Design review of a minibinder against a DUF6527 family protein

The target, a DUF6527 family protein from Cytophagales, or possibly one domain of it: MKRLRQWWNRWLVFTGQRLPSYSYQYVSDFPDARQVHTVYLLGKPGREWLVGFLCPCNCGQFIELSLLPTTKPRWKLAVHANEDTVSLRPSVWRTVGCRSHFFLTNGLIKWC

The starting binder, 77 residues long: QLKKIKKLKKKFKKLVKENKDKEDINKSLHELQLLVQQAGNEGAYKLLEKVLKKHFSKKRQKKFKKSKKNYRQIKAA

The binder met the target with two helices and a short C-terminal strand. Helix 2 lay across the target's Trp49, Leu50 and Leu68 and reached its loop at Thr70 to Lys72. Helix 4 faced the target's acidic Asp29 and Glu64. The binder's tail paired backbone to backbone with the target's Ser91, Trp93 and Thr95, resting side chains against the target's Leu65, Trp75 and Pro90.

All structures and binding effects here came from computation, not experiment. Each candidate carried one mutation and was compared with the running best, initially the starting binder.

Candidate 1. Were the binder to take on I74M, the predicted result would be no real change in binding. Ile74, in the binder's strand, had rested against the target's Leu65 and Trp75, whereas methionine lay against the target's Ile63 and Arg94. The longer, more flexible side chain seemed to trade one set of contacts for another of similar worth. Isoleucine stayed.

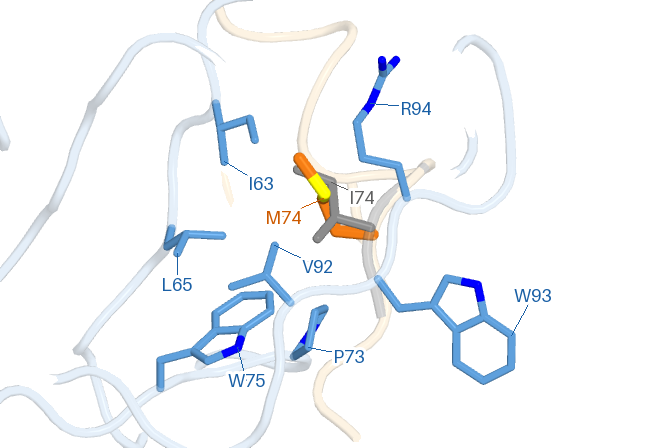
I74M near the target's Ile63, Leu65, Trp75 and Arg94, with the old side chain gray, the new one orange and target residues blue. In every panel, a dashed line is a polar contact in that particular model; the discussion ignores those that don't recur across predictions.

Candidate 2. Between the running best and the L34V variant, neither was predicted to be the better binder. The shorter valine in helix 2 still reached the target's Thr71, as leucine had. Elsewhere, the binder's His30 gained a hydrogen bond to the target's Ser66, and the binder's Asn70 gained one to the backbone of the target's Phe62, without evident benefit. Leucine was retained.

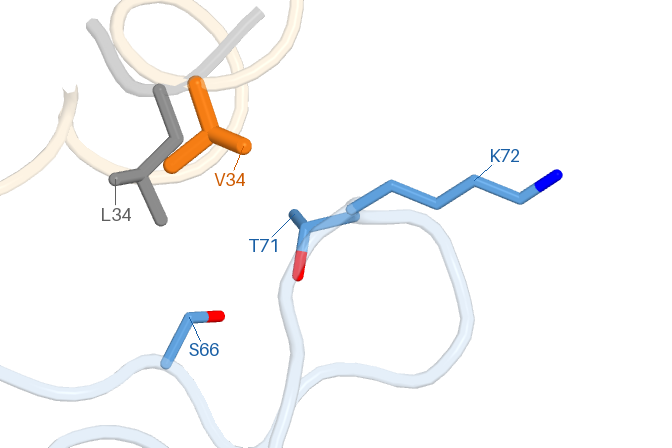
L34V with the target's Ser66, Thr71 and Lys72.

Candidate 3. Q73E left modelled binding essentially unchanged. At the end of helix 4, glutamate reproduced glutamine's hydrogen bonding with the target's Thr95 and its contact with the target's Val96. Those bonds relied on backbone atoms, which probably explained why an added charge mattered so little. The mutation was not adopted.

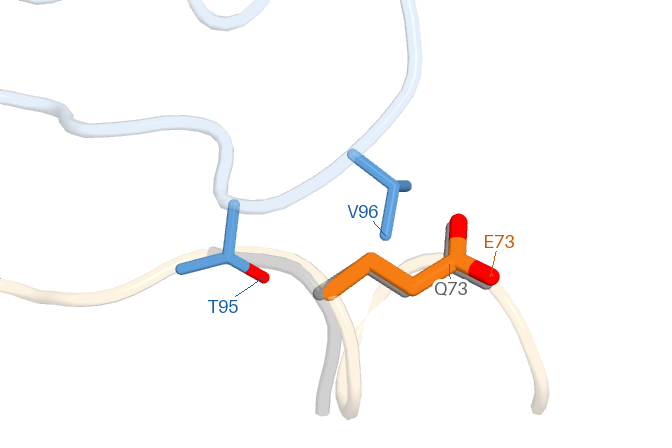
Q73E beside the target's Thr95 and Val96.

Candidate 4. With S67R, the binder was predicted to bind about as well as before. Ser67 in helix 4 had only grazed the target's Glu64. Arginine lay along that residue and formed salt bridges with both it and the target's Asp29. The charges were complementary, but the cost of desolvating and ordering a long side chain may have cancelled the gain. Serine stayed.

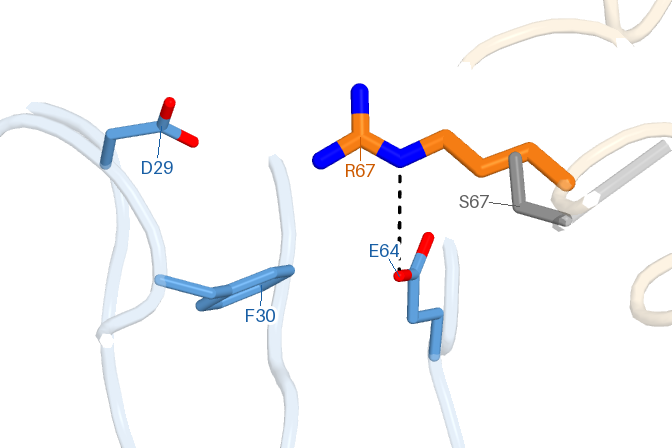
S67R with the target's Asp29, Phe30 and Glu64.

Candidate 5. The expectation for K27I was roughly unchanged binding. Lys27 in helix 2 had lain against the target's Trp49 and Leu68, which might seem suitable neighbours for isoleucine. However, the variant could not be placed reliably on the target, so the tie was weak evidence that isoleucine was tolerated. Lysine was kept.

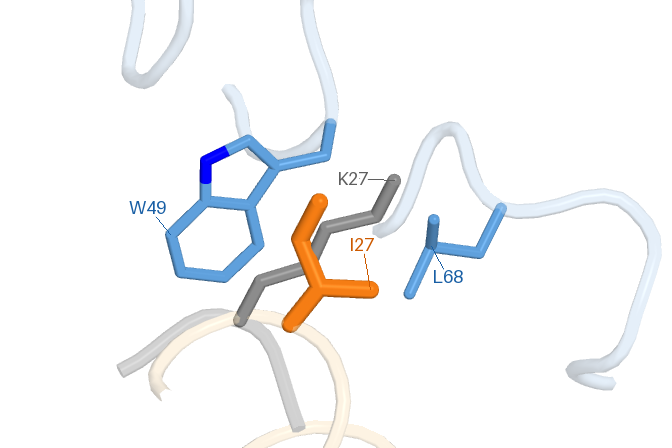
K27I near the target's Trp49 and Leu68.

Candidate 6. Swapped into the running best, R72T did not appreciably alter predicted binding. Arginine and threonine alike made only glancing contact with the target's Thr95 from helix 4, suggesting that the interface drew little on this side chain's length or charge. The running best stood.

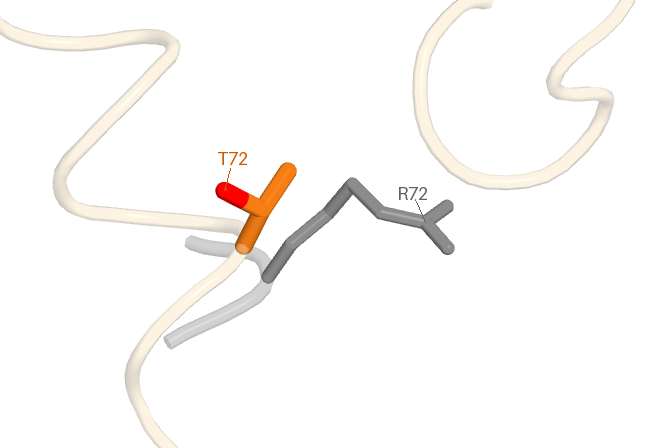
R72T, with no target residue close enough to be drawn.

Candidate 7. If the binder took on E23K, the modelled result would be a loss of binding. Glu23 in helix 2 had sat at the fringe of the target's Gly43, Lys44 and Trp49. The lysine variant had no dependable bound structure, but a plausible cause was repulsion, since the mutation put a positive charge near the target's Lys44. It was discarded.

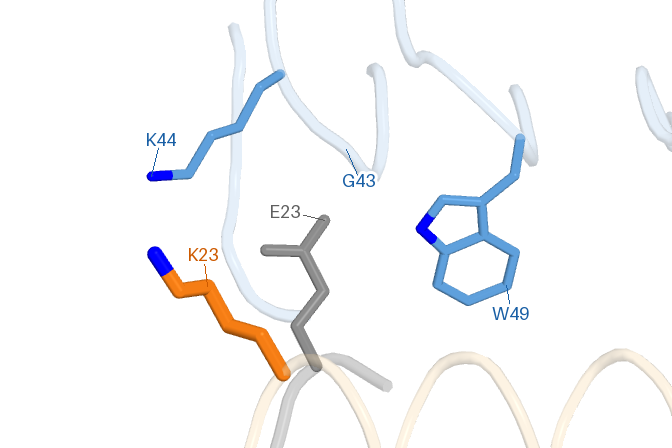
E23K near the target's Gly43, Lys44 and Trp49.

Candidate 8. Of the running best and the R60Q variant, neither had a clear edge in predicted binding. Arg60 in helix 4 had formed a salt bridge with the target's Asp29, while glutamine made no lasting contact. The bridge appeared dispensable, perhaps because the binder's Lys63 also paired with that aspartate. Arginine remained.

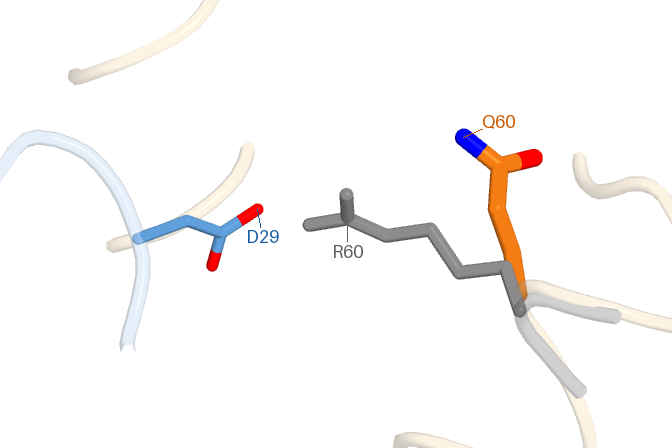
R60Q with the target's Asp29.

Candidate 9. Y71L strengthened predicted binding. Tyr71 in helix 4 had hydrogen-bonded to the target's Glu64, and leucine nestled against that residue instead. The binder's Asn70 now contacted and hydrogen-bonded to the same glutamate, and the binder's Gln38 gained contact with the target's Thr71. Removing the bulky ring may have let the helix seat better, with a neighbour taking over the polar role. This candidate became the running best.

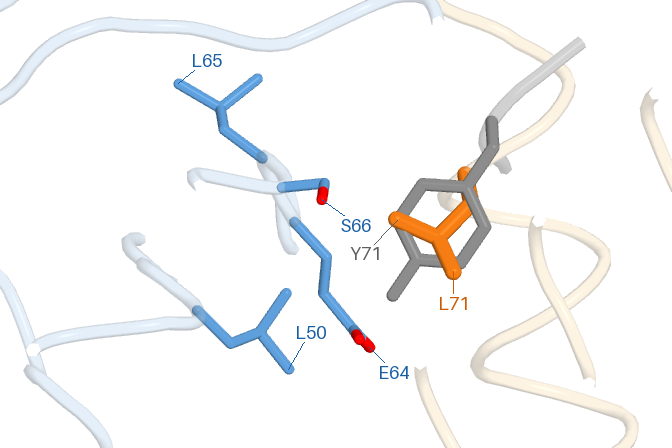
Y71L with the target's Leu50, Glu64, Leu65 and Ser66.

Candidate 10. As for Q38W, the binder ended up binding far worse in the prediction. Gln38 in helix 2 had lain against the target's Thr71 and Lys72 and hydrogen-bonded to the latter's backbone. The variant's placement was uncertain, but a large, rigid indole was probably unable to reproduce the slim amide's fit against this loop. Glutamine was kept.

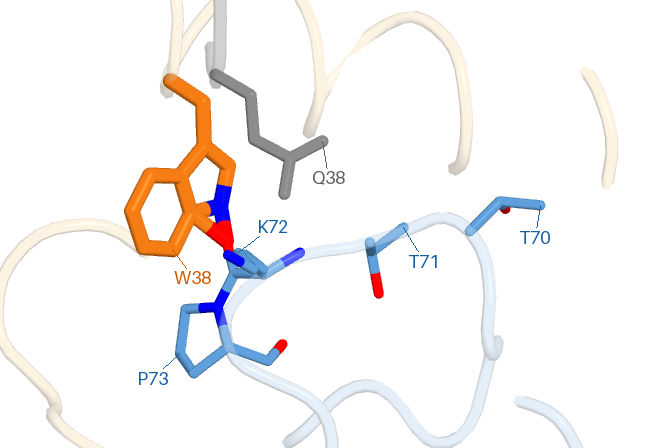
Q38W beside the target's loop from Thr70 to Pro73.

Candidate 11. K63Y was expected to weaken binding severely. Lys63 in helix 4 had made a salt bridge with the target's Asp29 and a hydrogen bond to the backbone of the target's Phe30. No trustworthy complex emerged with tyrosine. Lost charge, added bulk or both could have been responsible, and this lysine appeared to matter more than the binder's Arg60. The mutation was dropped.

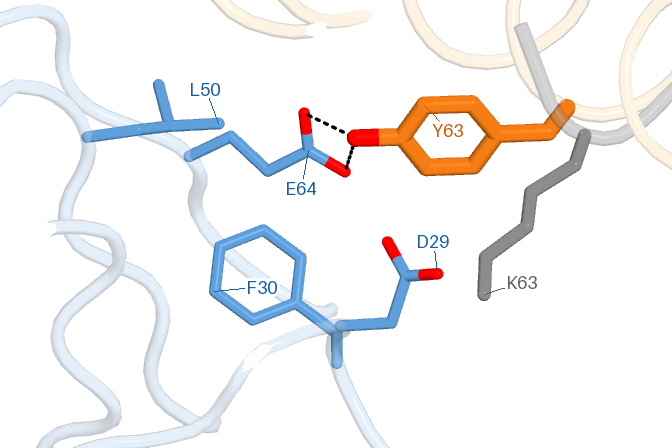
K63Y with the target's Asp29, Phe30, Leu50 and Glu64.

Candidate 12. Introduced into the running best, K27Q greatly impaired modelled binding. The binder's Lys27 had rested on the target's Trp49, and the glutamine variant found no well-defined position on the target. Lysine can offer an aromatic ring both a long aliphatic stem and a positive charge, so the shorter, neutral glutamine may have been a poor substitute. Lysine stayed.

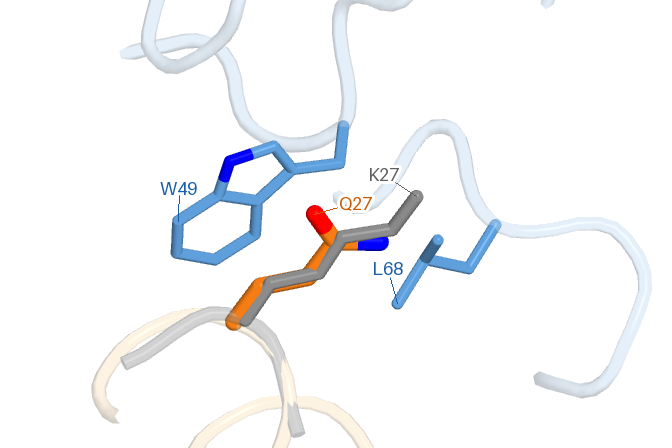
K27Q near the target's Trp49 and Leu68.

Candidate 13. Were the binder to adopt K75W, the predicted result would be a large loss of binding. Lys75 in the binder's strand had paired through its backbone with the target's Trp93 while lying against that residue and the target's Thr95. The variant's binding mode was unresolved, although a second indole beside the target's own might have crowded the paired strands. It was not carried forward.

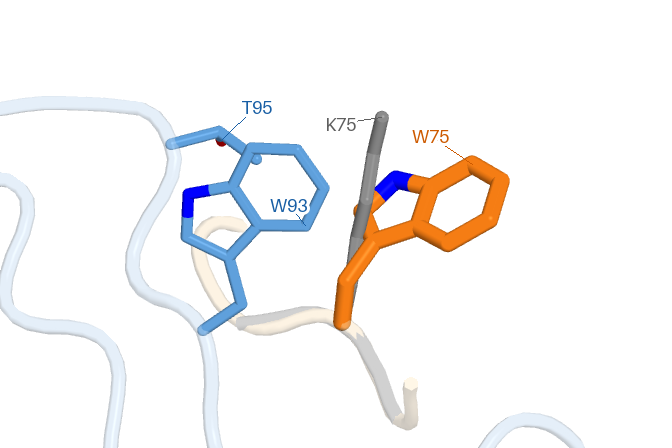
K75W beside the target's Trp93 and Thr95.

Candidate 14. Of the running best and the A77V variant, the better predicted binder was the running best, by a wide margin. Ala77, the binder's last residue, had hydrogen-bonded backbone to backbone with the target's Ser91. Valine has the same backbone groups, so its branched side chain may have lacked room, though the modelled complex was too uncertain to confirm a clash. Alanine was retained.

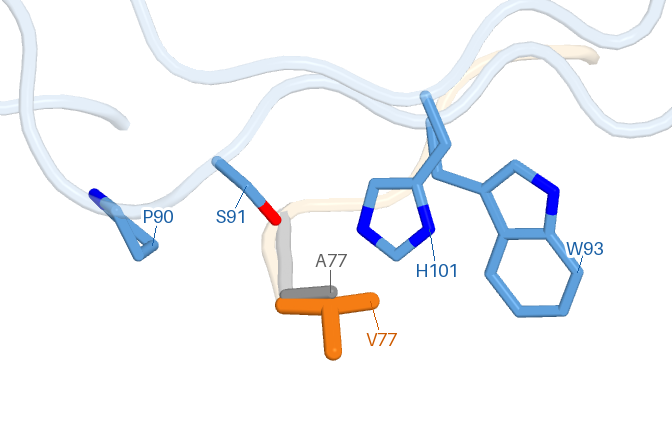
A77V with the target's Pro90, Ser91, Trp93 and His101.

Candidate 15. I74V strengthened computed binding. Valine in the binder's strand kept the contacts that isoleucine by then made with the target's Leu65, Trp75 and Arg94. In addition, the binder's Leu71 reached the target's Leu65, and the binder's Ala77 met the target's Trp93. Where the longer methionine had brought nothing, a smaller side chain that still favored strand geometry apparently let the tail settle closer. The running best now carried Y71L and I74V.

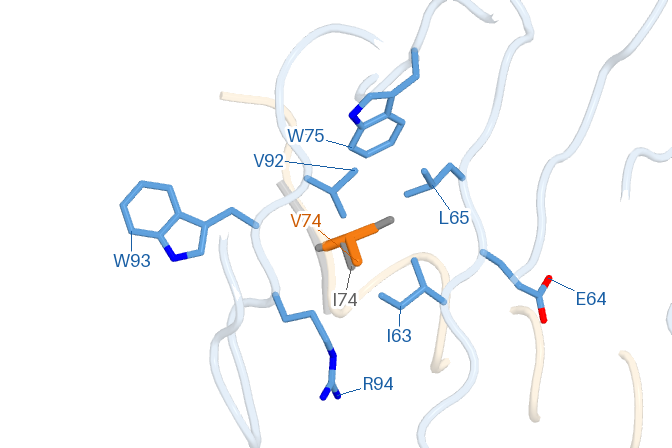
I74V with the target's Leu65, Trp75, Trp93 and Arg94.

Candidate 16. With S67Q, the binder ended up with about the same predicted affinity. The binder's Ser67 now hydrogen-bonded to the target's Glu64, and glutamine preserved that bond while lying against the glutamate. The binder's His30 gained contacts with the target's Ser66 and Leu68, but the binder's Gln38 lost the target's Thr71. As with arginine, a longer polar residue here offered no net advantage, and serine remained.

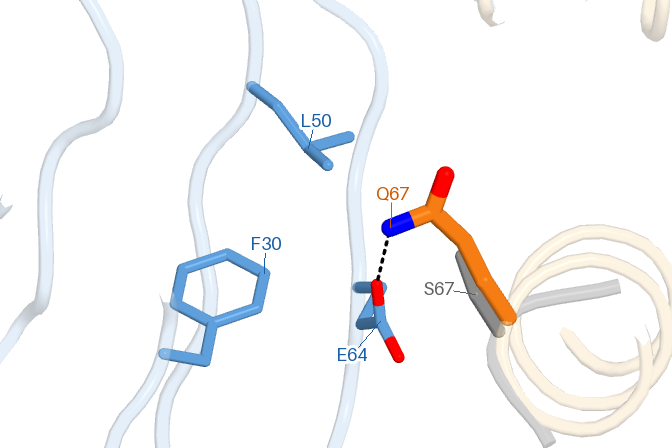
S67Q with the target's Phe30, Leu50 and Glu64.

Candidate 17. K27I, tried again on the current running best, was expected to weaken binding. Isoleucine still touched the target's Trp49, and the binder's Lys63 gained packing against the target's Asp29. However, the binder's Glu23, Arg60 and Lys63 lost their respective links to the target's Gly43, Asp29 and Phe30 backbone. Hydrophobic contact alone seemed insufficient to replace lysine in this better-fitting design, although the earlier, doubtful tie argued for caution. Lysine was kept.

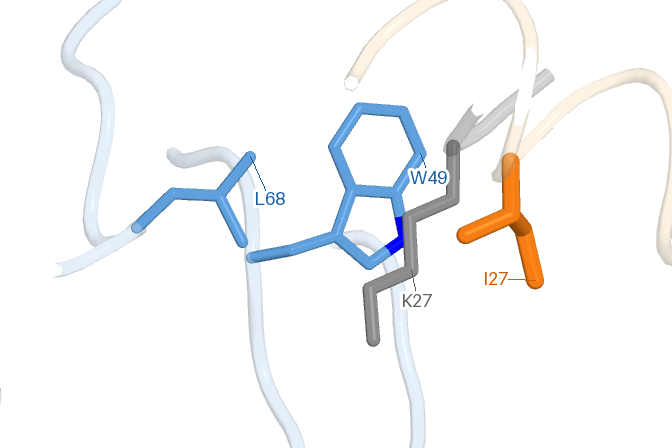
K27I with the target's Trp49 and Leu68.

Candidate 18. Swapped into the running best, N26D boosted predicted binding. Aspartate in helix 2 kept asparagine's contact with the target's Trp49 but put a like charge near the target's Asp29, so its own contacts did not explain the gain. Elsewhere, the binder's Glu23 formed a salt bridge with the target's Lys44, and the binder's His30 hydrogen-bonded to the target's Ser66 and touched the target's Leu68. The binder's Lys63 lost its bond to the target's Phe30 backbone. A small shift of helix 2 may have helped, though similar histidine contacts had accompanied earlier ties. This candidate became the running best.

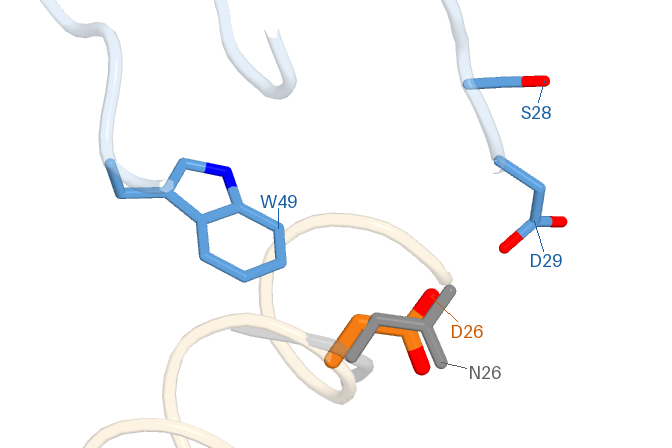
N26D with the target's Ser28, Asp29 and Trp49.

Candidate 19. If the binder took on K68V, the computed result would be a large loss of binding. Neither lysine nor valine at this helix 4 position made persistent contact with the target, yet the binder's His30 lost its contacts with the target's Leu50, Ser66 and Leu68. The effect was presumably indirect: valine is a poor helix former and may have disturbed how the binder's helices sat together. The mutation was rejected.

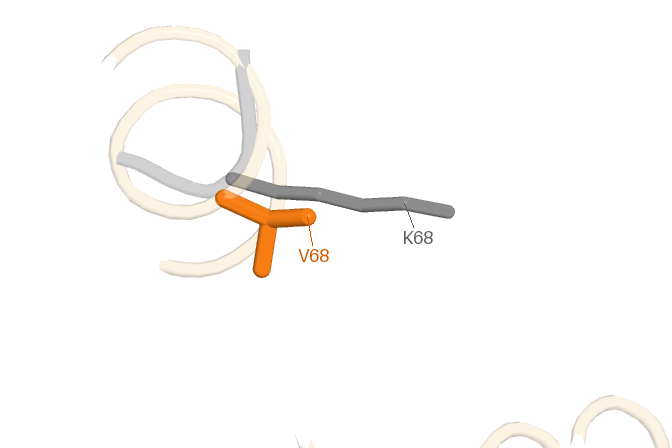
K68V, with no target residue near enough to be shown.

The best design overall was candidate 18, which combined Y71L, I74V and N26D. It had a confidently modelled interface and was predicted to bind far better than the starting binder.

Its sequence: QLKKIKKLKKKFKKLVKENKDKEDIDKSLHELQLLVQQAGNEGAYKLLEKVLKKHFSKKRQKKFKKSKKNLRQVKAA

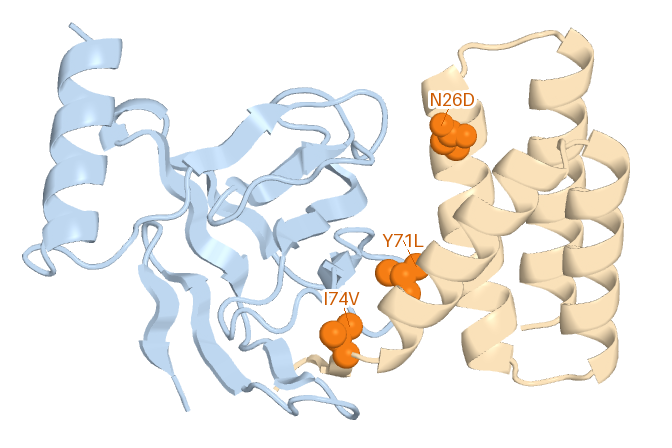
The whole final complex, with the target pale blue, the binder pale orange and the side chains that differed from the start as orange spheres.

Against this target, the predictions favored a snug C-terminal strand paired with the target's Ser91, Trp93 and Thr95. On the binder, that meant compact valine at 74, slender lysine at 75 and alanine at 77. In helix 4 they favored leucine at 71 against the target's Glu64 and Leu65, with the binder's Ser67 and Asn70 hydrogen-bonding to that glutamate and its Lys63 pairing with the target's Asp29.

In helix 2, the predictions favored glutamate at 23 opposite the target's Lys44, aspartate at 26 and lysine at 27 against the target's Trp49, and glutamine at 38 bonding to the target's Lys72 backbone. The binder's His30 lay against the target's Trp49, Leu50, Ser66 and Leu68, although it was never varied itself. Binder positions 34, 60, 67, 72 and 73 tolerated the substitutions tried, without predicted gain.

The predictions argued against aromatic bulk at binder positions 38, 63 and 75, valine at 77, a positive charge at 23, and the neutral replacements tried at 27. They also disfavored valine at 68, even though that position made no steady contact with the target. Overall, they favored trimming side chains at 71 and 74 over adding larger ones to reach for new contacts.